# Designing a minibinder against DnaC

The target is the bacterial replicative helicase loader DnaC.

Target sequence: MRKQNTMTRLAGFPVVKTLDEFNYDFAKGVKRSQVEELAGLGFVERHENVVLVGPSGVGKTHLAMALGYKATQAGIKTRFTTAADLMLALTTAHTQNNLKAVMHRAIKAYRLLIIDEIGYLPMNREQANLFFQVIAALYERSSLIVTSNLPFGQWDTTFAQDTTLTAALLDRLLHHAHIVPIAGESYRLKHQRQAGMMRGSDVAEMG

Starting binder sequence: MFEEIYKKYKKKLSGKDRDALENAYITFAQSLSSSSKPSLLRVLRILERVVLKQVKPKNKELIKDFFRELKEEVKR

The predicted pose of the binder on its target:
Amino acid sequence: MRKQNTMTRLAGFPVVKTLDEFNYDFAKGVKRSQVEELAGLGFVERHENVVLVGPSGVGKTHLAMALGYKATQAGIKTRFTTAADLMLALTTAHTQNNLKAVMHRAIKAYRLLIIDEIGYLPMNREQANLFFQVIAALYERSSLIVTSNLPFGQWDTTFAQDTTLTAALLDRLLHHAHIVPIAGESYRLKHQRQAGMMRGSDVAEMG
Amino acid sequence: MFEEIYKKYKKKLSGKDRDALENAYITFAQSLSSSSKPSLLRVLRILERVVLKQVKPKNKELIKDFFRELKEEVKR
Repeated sequence: MRKQNTMTRLAGFPVVKTLDEFNYDFAKGVKRSQVEELAGLGFVERHENVVLVGPSGVGKTHLAMALGYKATQAGIKTRFTTAADLMLALTTAHTQNNLKAVMHRAIKAYRLLIIDEIGYLPMNREQANLFFQVIAALYERSSLIVTSNLPFGQWDTTFAQDTTLTAALLDRLLHHAHIVPIAGESYRLKHQRQAGMMRGSDVAEMG
Repeated sequence: MFEEIYKKYKKKLSGKDRDALENAYITFAQSLSSSSKPSLLRVLRILERVVLKQVKPKNKELIKDFFRELKEEVKR
């Protein structure tokens, strides 16, 4: 109990959110059974990732924080950060010639790292390479929960338009991943209707 | 059409395997209007890997067929 409360305090959550508070009626498309399975925290033991995708304001961050809170209560060393805060910390560490120490203490030390809002702000090439190093460092050693409002096909817009780097990053992130698409009713219906009206010939040849 | 392919394969699955197919399809569909053919093919290859790790062995060939049809449709 006291160790778990210390882990929750040190995790850096902006607010404590629980799974009991999660509103499935608001977060359309989320499978309750999938959340219950994730709540068992087996994905942490197996070093698997969770990727929450959908528009802003539909419950992605709530679910990410709620899973993180449950992890801290189970004694799992957990850290929450936004992608922007992480990039600031890594850029500062790189400039100060301190990157190895920061990677060890702030990234590799955690069994579960939550990175919120990937794609909210674009990264320059240096930031994109540093972000890739985080993904690579945790690959098959720890678990990530990430949230994003960008469809995967647009992730290269976040990573300096580097399609090769983005492909490598997605391969690592999603190799052992649970993808949770979350949407409001109108967002989910919009994309399903678009797919029903689209053919391969409607897709742009190059991007 | 992409949704016709999805409906065909959804009917052949149940339980957690159908949920995995649905999550993958919705994730793919989110990229359709905003992504190029190379990007979509990359997304499909990754999603296929994700789903194959989640489904029962008896359904793995069905999942491969589903993603093959989606990839063929993207290439048209």

All structures and outcomes here come from computer prediction, and none is measured experimentally.

## Helix 2 and the binder's ends

The first variant changes binder glutamate 3 to threonine, asparagine 23 to glutamine and glutamate 73 to threonine, and is a far poorer predicted binder. Gln23 preserves the hydrogen bond to target Gln34, but Thr73 loses its hydrogen bonding to target Gly200. The binder shifts, and its N-terminus lets go of target Met198 and Arg199.

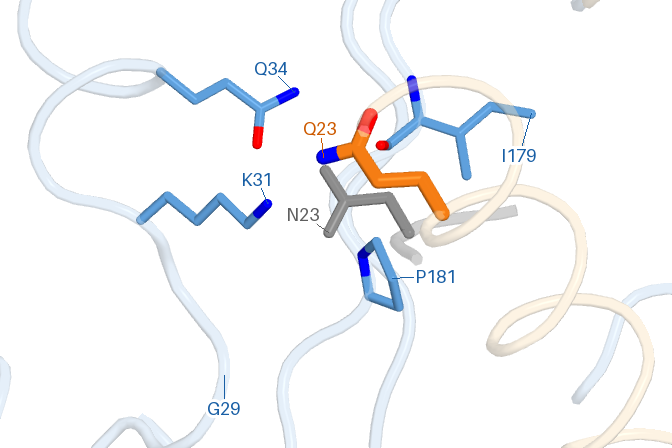
Binder asparagine 23 (gray) to glutamine (orange), with target Gln34, Ile179 and Pro181 in blue. Each close-up shows one of several predicted models, with close polar atoms joined by dashes; some don't hold up in repeat predictions, and the text doesn't count them.

With asparagine 23 to phenylalanine and glutamine 30 to methionine, the modelled interface deteriorates sharply. Both new side chains add packing around target Pro181, but phenylalanine cannot hydrogen-bond to target Gln34, which may outweigh that gain.

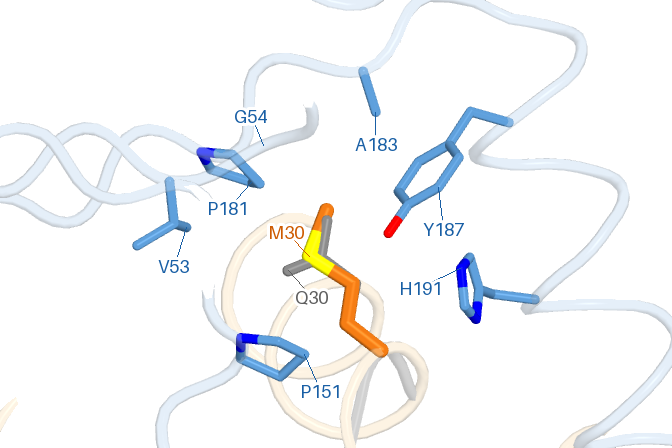
Glutamine 30 to methionine, with target Pro151, Pro181, Tyr187 and His191.

Changing methionine 1 to glutamate and leucine 40 to aspartate is predicted to be damaging. Met1 rests against target Met197 and Arg199, and Leu40 against target Val203. Neither acid keeps those contacts, suggesting these sites prefer nonpolar side chains.

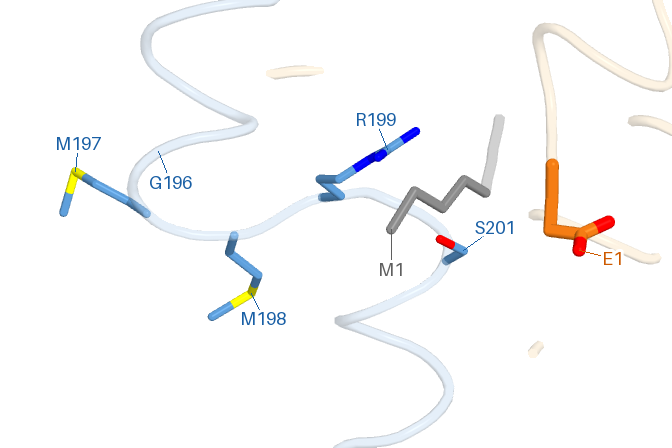
Methionine 1 to glutamate, with target Met197 and Arg199.

Asparagine 23 to serine with proline 38 to isoleucine gives a much poorer predicted binder. The shorter serine only grazes target Gln34 and Pro181, while position 38 has little contact either way. Every replacement of Asn23 so far accompanies a large setback, so its length and amide may both matter, though none is tested alone.

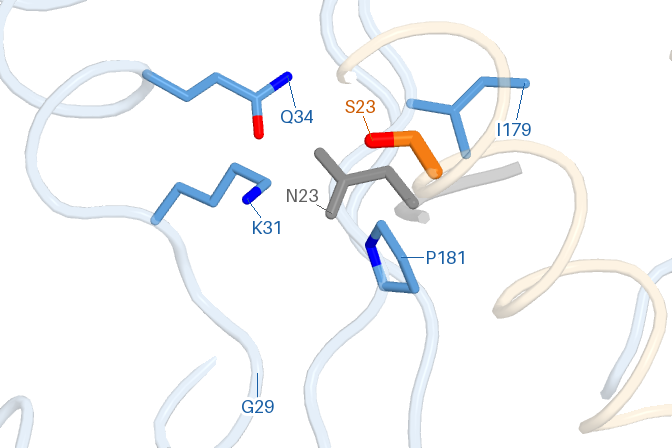
Asparagine 23 to serine, with target Gln34, Ile179 and Pro181.

## Around target Phe152

On changing serine 31 to aspartate and valine 43 to isoleucine, the modelled interface improves, and this variant replaces the start as the parent sequence. Ser31 hydrogen-bonds to the backbone of target Gly153; Asp31 also bonds to that of target Phe152 and touches Pro151. A target helix begins here, and its exposed backbone NH groups plausibly suit a carboxylate. Ile43 keeps the contact with target Phe152 using a larger side chain, so either substitution could contribute.

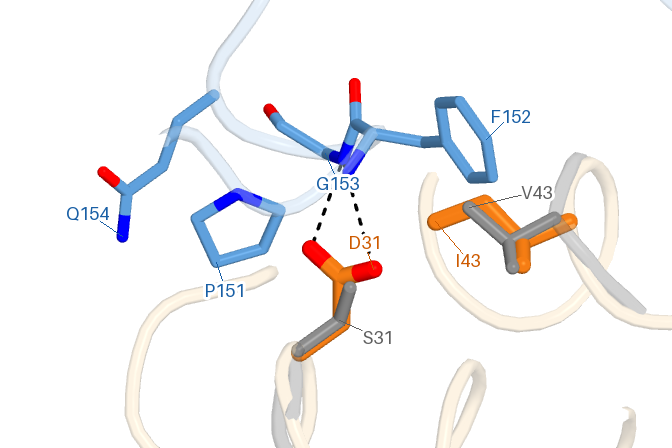
Serine 31 to aspartate and valine 43 to isoleucine, with target Pro151 through Gln154.

Glutamate 4 to glutamine with serine 34 to threonine is predicted to be tolerated, without gain, so the parent sequence stays. Position 4 makes no lasting target contact, and threonine, also a hydroxyl bearer, retains the hydrogen bond to target Gln154.

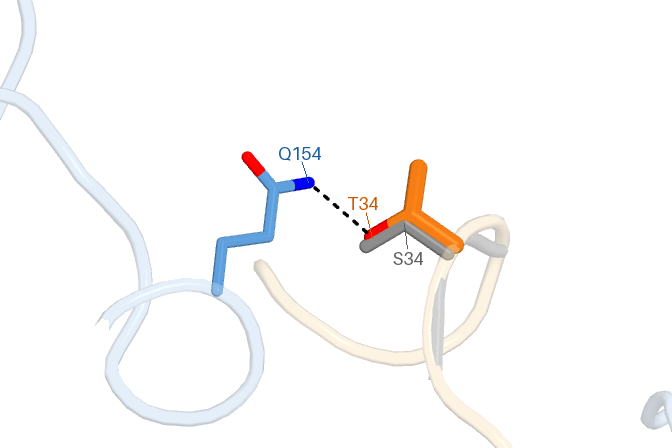
Serine 34 to threonine, with target Gln154.

## Helix 3 and its neighbours

The variant with glutamate 3 to tryptophan and arginine 49 to leucine is a far poorer predicted binder. It cannot be placed reliably, so its contacts are unknown. In the parent sequence, Glu3 touches target Gly196, while Arg49 forms a salt bridge with target Asp171 and a hydrogen bond to His175, neither of which a leucine side chain can supply.

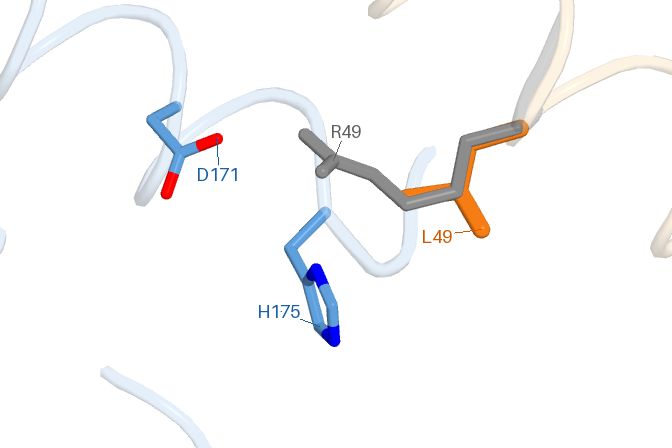
Arginine 49 to leucine, overlaid on the parent pose, with target Asp171 and His175.

Combining glutamine 30 to methionine, serine 34 to threonine and lysine 53 to leucine leaves predicted binding about level, and none is kept. Met30 adds contact with target Pro181, while Leu53 trades hydrogen bonds to target His175 and His176 for packing against the latter. Tolerance of Met30 here points toward Phe23 as the earlier problem.

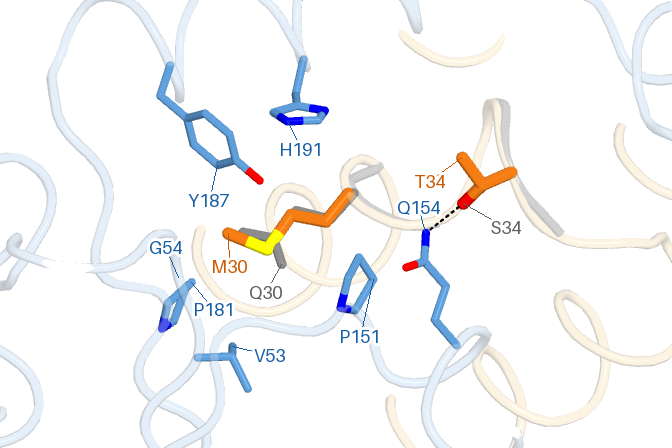
Glutamine 30 to methionine and serine 34 to threonine, with target Pro151, Gln154, Pro181 and Tyr187.

Arginine 49 to tyrosine with arginine 76 to leucine is predicted to be damaging. Tyr49 still engages target His175 but loses the salt bridge to target Asp171. Since position 76 only brushes the target either way, that missing charge pair is the likelier cause.

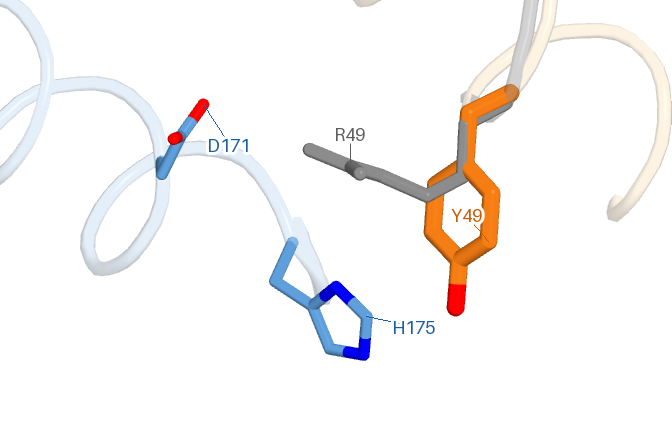
Arginine 49 to tyrosine, with target Asp171 and His175.

After serine 35 to aspartate and leucine 47 to proline, the modelled interface deteriorates severely, with no dependable placement. Both original residues make only marginal target contact, so lost contacts explain little. Proline may instead disrupt helix 3.

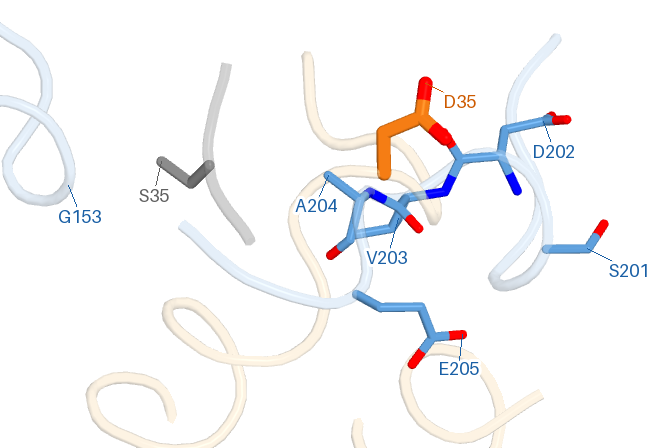
Serine 35 to aspartate, overlaid on the parent pose, with target Gly153 and Val203.

## Helix 2 and the turn into helix 3

Aspartate 19 to glutamate with glutamate 22 to isoleucine makes a much poorer predicted binder. Both original acids contact target Lys31, Glu22 through a salt bridge. Glu19 now bonds to target Ser33, Ile22 finds no partner, and the binder shifts, suggesting that the lysine helps position helix 2.

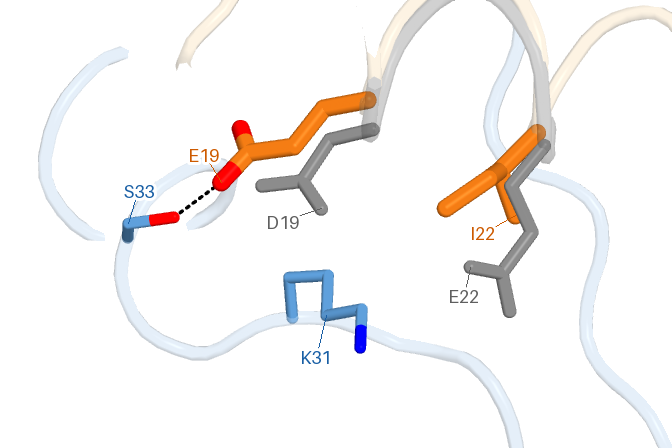
Aspartate 19 to glutamate and glutamate 22 to isoleucine, with target Lys31 and Ser33.

Together, leucine 32 to isoleucine, serine 34 to threonine and serine 39 to lysine are predicted to be advantageous, and all enter the parent sequence. Ser39 hardly reaches the target, whereas Lys39 forms a salt bridge with target Asp156 and hydrogen bonds to the target backbone at Gly153 and Gly207. Ile32 keeps the packing against target Ala195 and Met198, and Thr34 loses the bond to target Gln154. Lysine's reach and charge thus offer the likeliest explanation, although no variant isolates them.

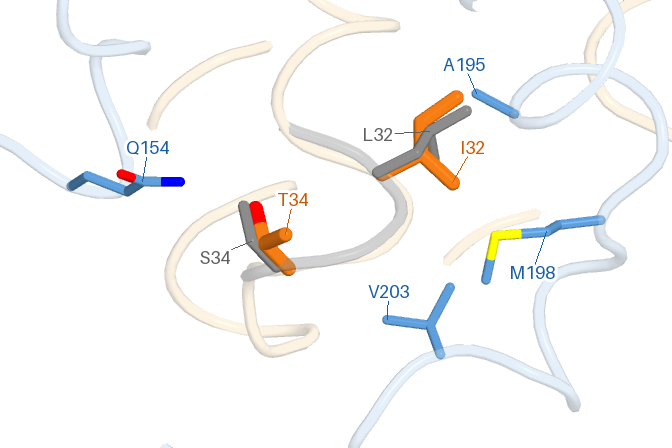
Leucine 32 to isoleucine and serine 34 to threonine, with target Gln154, Ala195 and Met198.

Tyrosine 6 to histidine with serine 35 to phenylalanine is predicted to be very damaging. Phe35 gains packing against target Gly153 and Gln154, but binder Phe2 and Glu3 lose backbone hydrogen bonds to target Gly196. Position 6 has no stable target contact and might act through the binder's fold; the cause remains unclear.

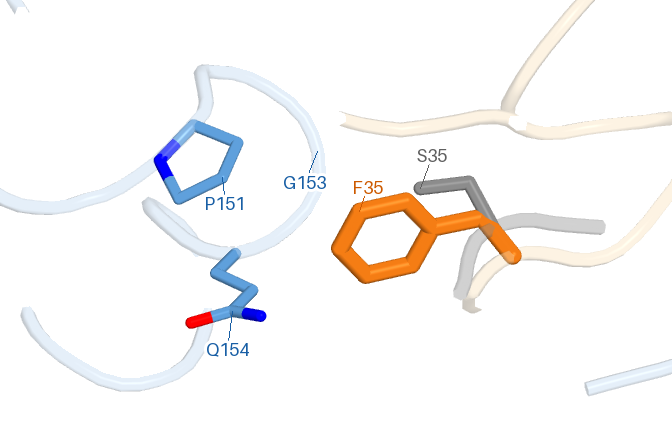
Serine 35 to phenylalanine, with target Pro151, Gly153 and Gln154.

With lysine 37 to arginine and lysine 39 to tyrosine, the modelled interface deteriorates greatly. Lys37 lies against target Val203, pairs backbones with Ala204 and forms a salt bridge with Glu205. Arg37 keeps none of this despite its charge, Tyr39 loses the bridge to target Asp156, and the binder moves. Either substitution could drive the rearrangement.

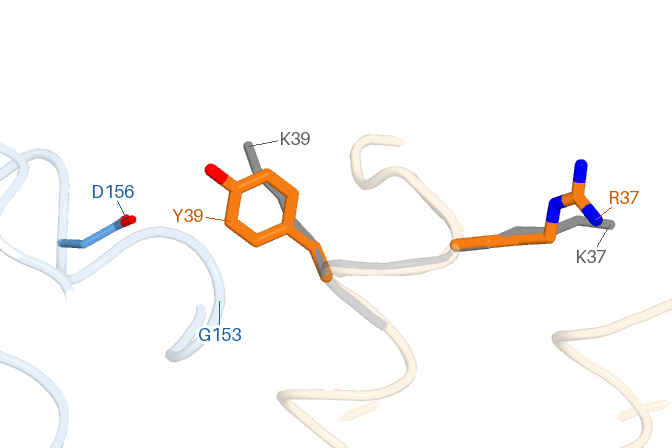
Lysine 37 to arginine and lysine 39 to tyrosine, with the parent overlaid on the variant's pose near target Gly153 and Asp156.

## The target surfaces at Leu170 and Gly153

Arginine 42 to leucine with isoleucine 46 to leucine yields a better predicted binder, which becomes the parent sequence. Leu42 still meets target Ala167, and Leu46 adds target Asp171 to its contacts with Leu170 and Leu174. Binder Arg49 gains a bond to the backbone of target Asp171, and binder Val50 reaches target Leu174. The leucine pair probably fits this largely nonpolar helix face more closely.

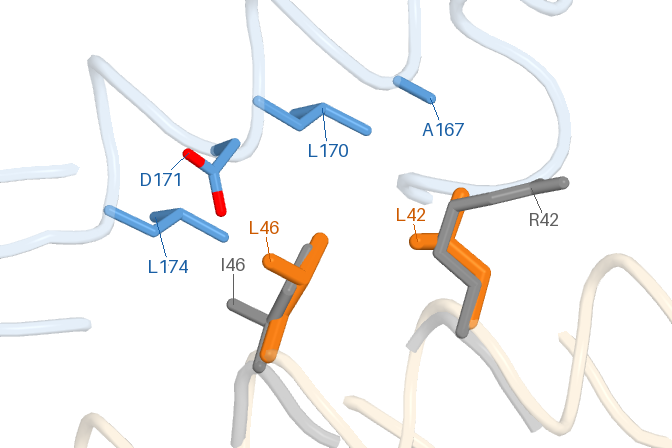
Arginine 42 to leucine and isoleucine 46 to leucine, with target Ala167, Leu170, Asp171 and Leu174.

Changing methionine 1 to leucine, aspartate 31 to threonine and threonine 34 to asparagine produces a poorer predicted binder. Thr31 loses the hydrogen bonds to the backbone of target Phe152 and Gly153, consistent with a preference for aspartate. However, Leu1 also loses contact with target Arg199, while position 34 stays peripheral.

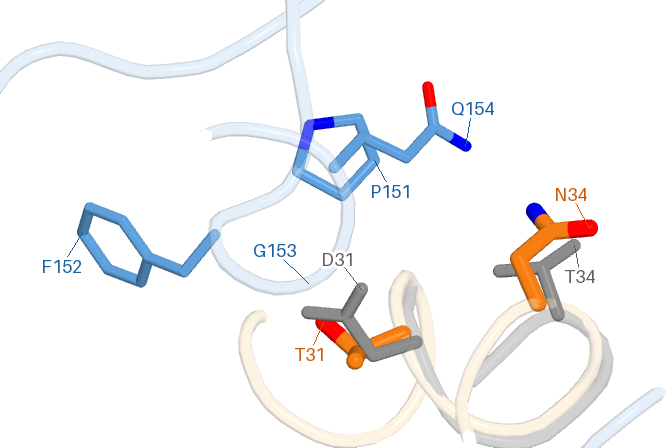
Aspartate 31 to threonine and threonine 34 to asparagine, with target Pro151 through Gln154.

## The whole interface

The best design carries Asp31, Ile32, Thr34, Lys39, Leu42, Ile43 and Leu46. It is a far better predicted binder than the start, with a confidently modelled interface.

Final binder sequence: MFEEIYKKYKKKLSGKDRDALENAYITFAQDISTSSKPKLLLILRLLERVVLKQVKPKNKELIKDFFRELKEEVKR

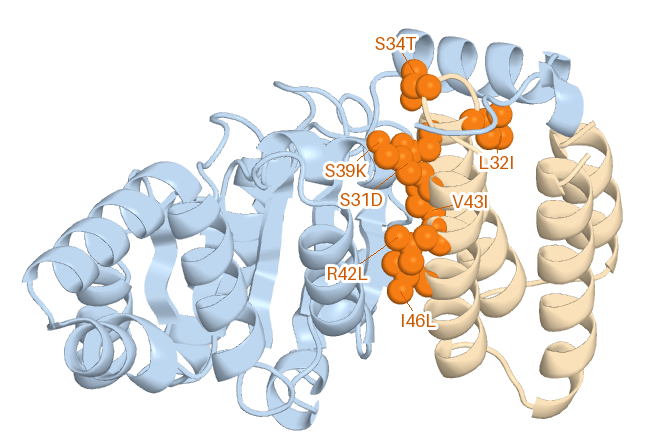
The final complex, with the target pale blue, the binder pale orange and substituted side chains as orange spheres.

The predictions favor a nonpolar face on binder helix 3, with Leu42, Leu46 and Val50 covering the target patch of Ala167, Leu170 and Leu174, and binder Ile43 against target Phe152. Binder Met1, Phe2, Ile32 and Leu40 supply hydrophobic contacts to the target's C-terminal stretch.

Around these, they favor well-matched polar groups: an acid at binder position 22 for target Lys31, Asn23 for target Gln34, Asp31 for the target backbone at Phe152 and Gly153, and positive Lys37, Lys39 and Arg49 for target Glu205, Asp156 and Asp171, respectively. Binder positions 4, 30, 34 and 53 appear more forgiving.

They disfavor removing those salt bridges, putting acids at hydrophobic contacts, placing proline in the middle of helix 3, and trading the hydrogen bond of Asn23 for bulk. Because every variant combines substitutions, each single-position preference remains an inference.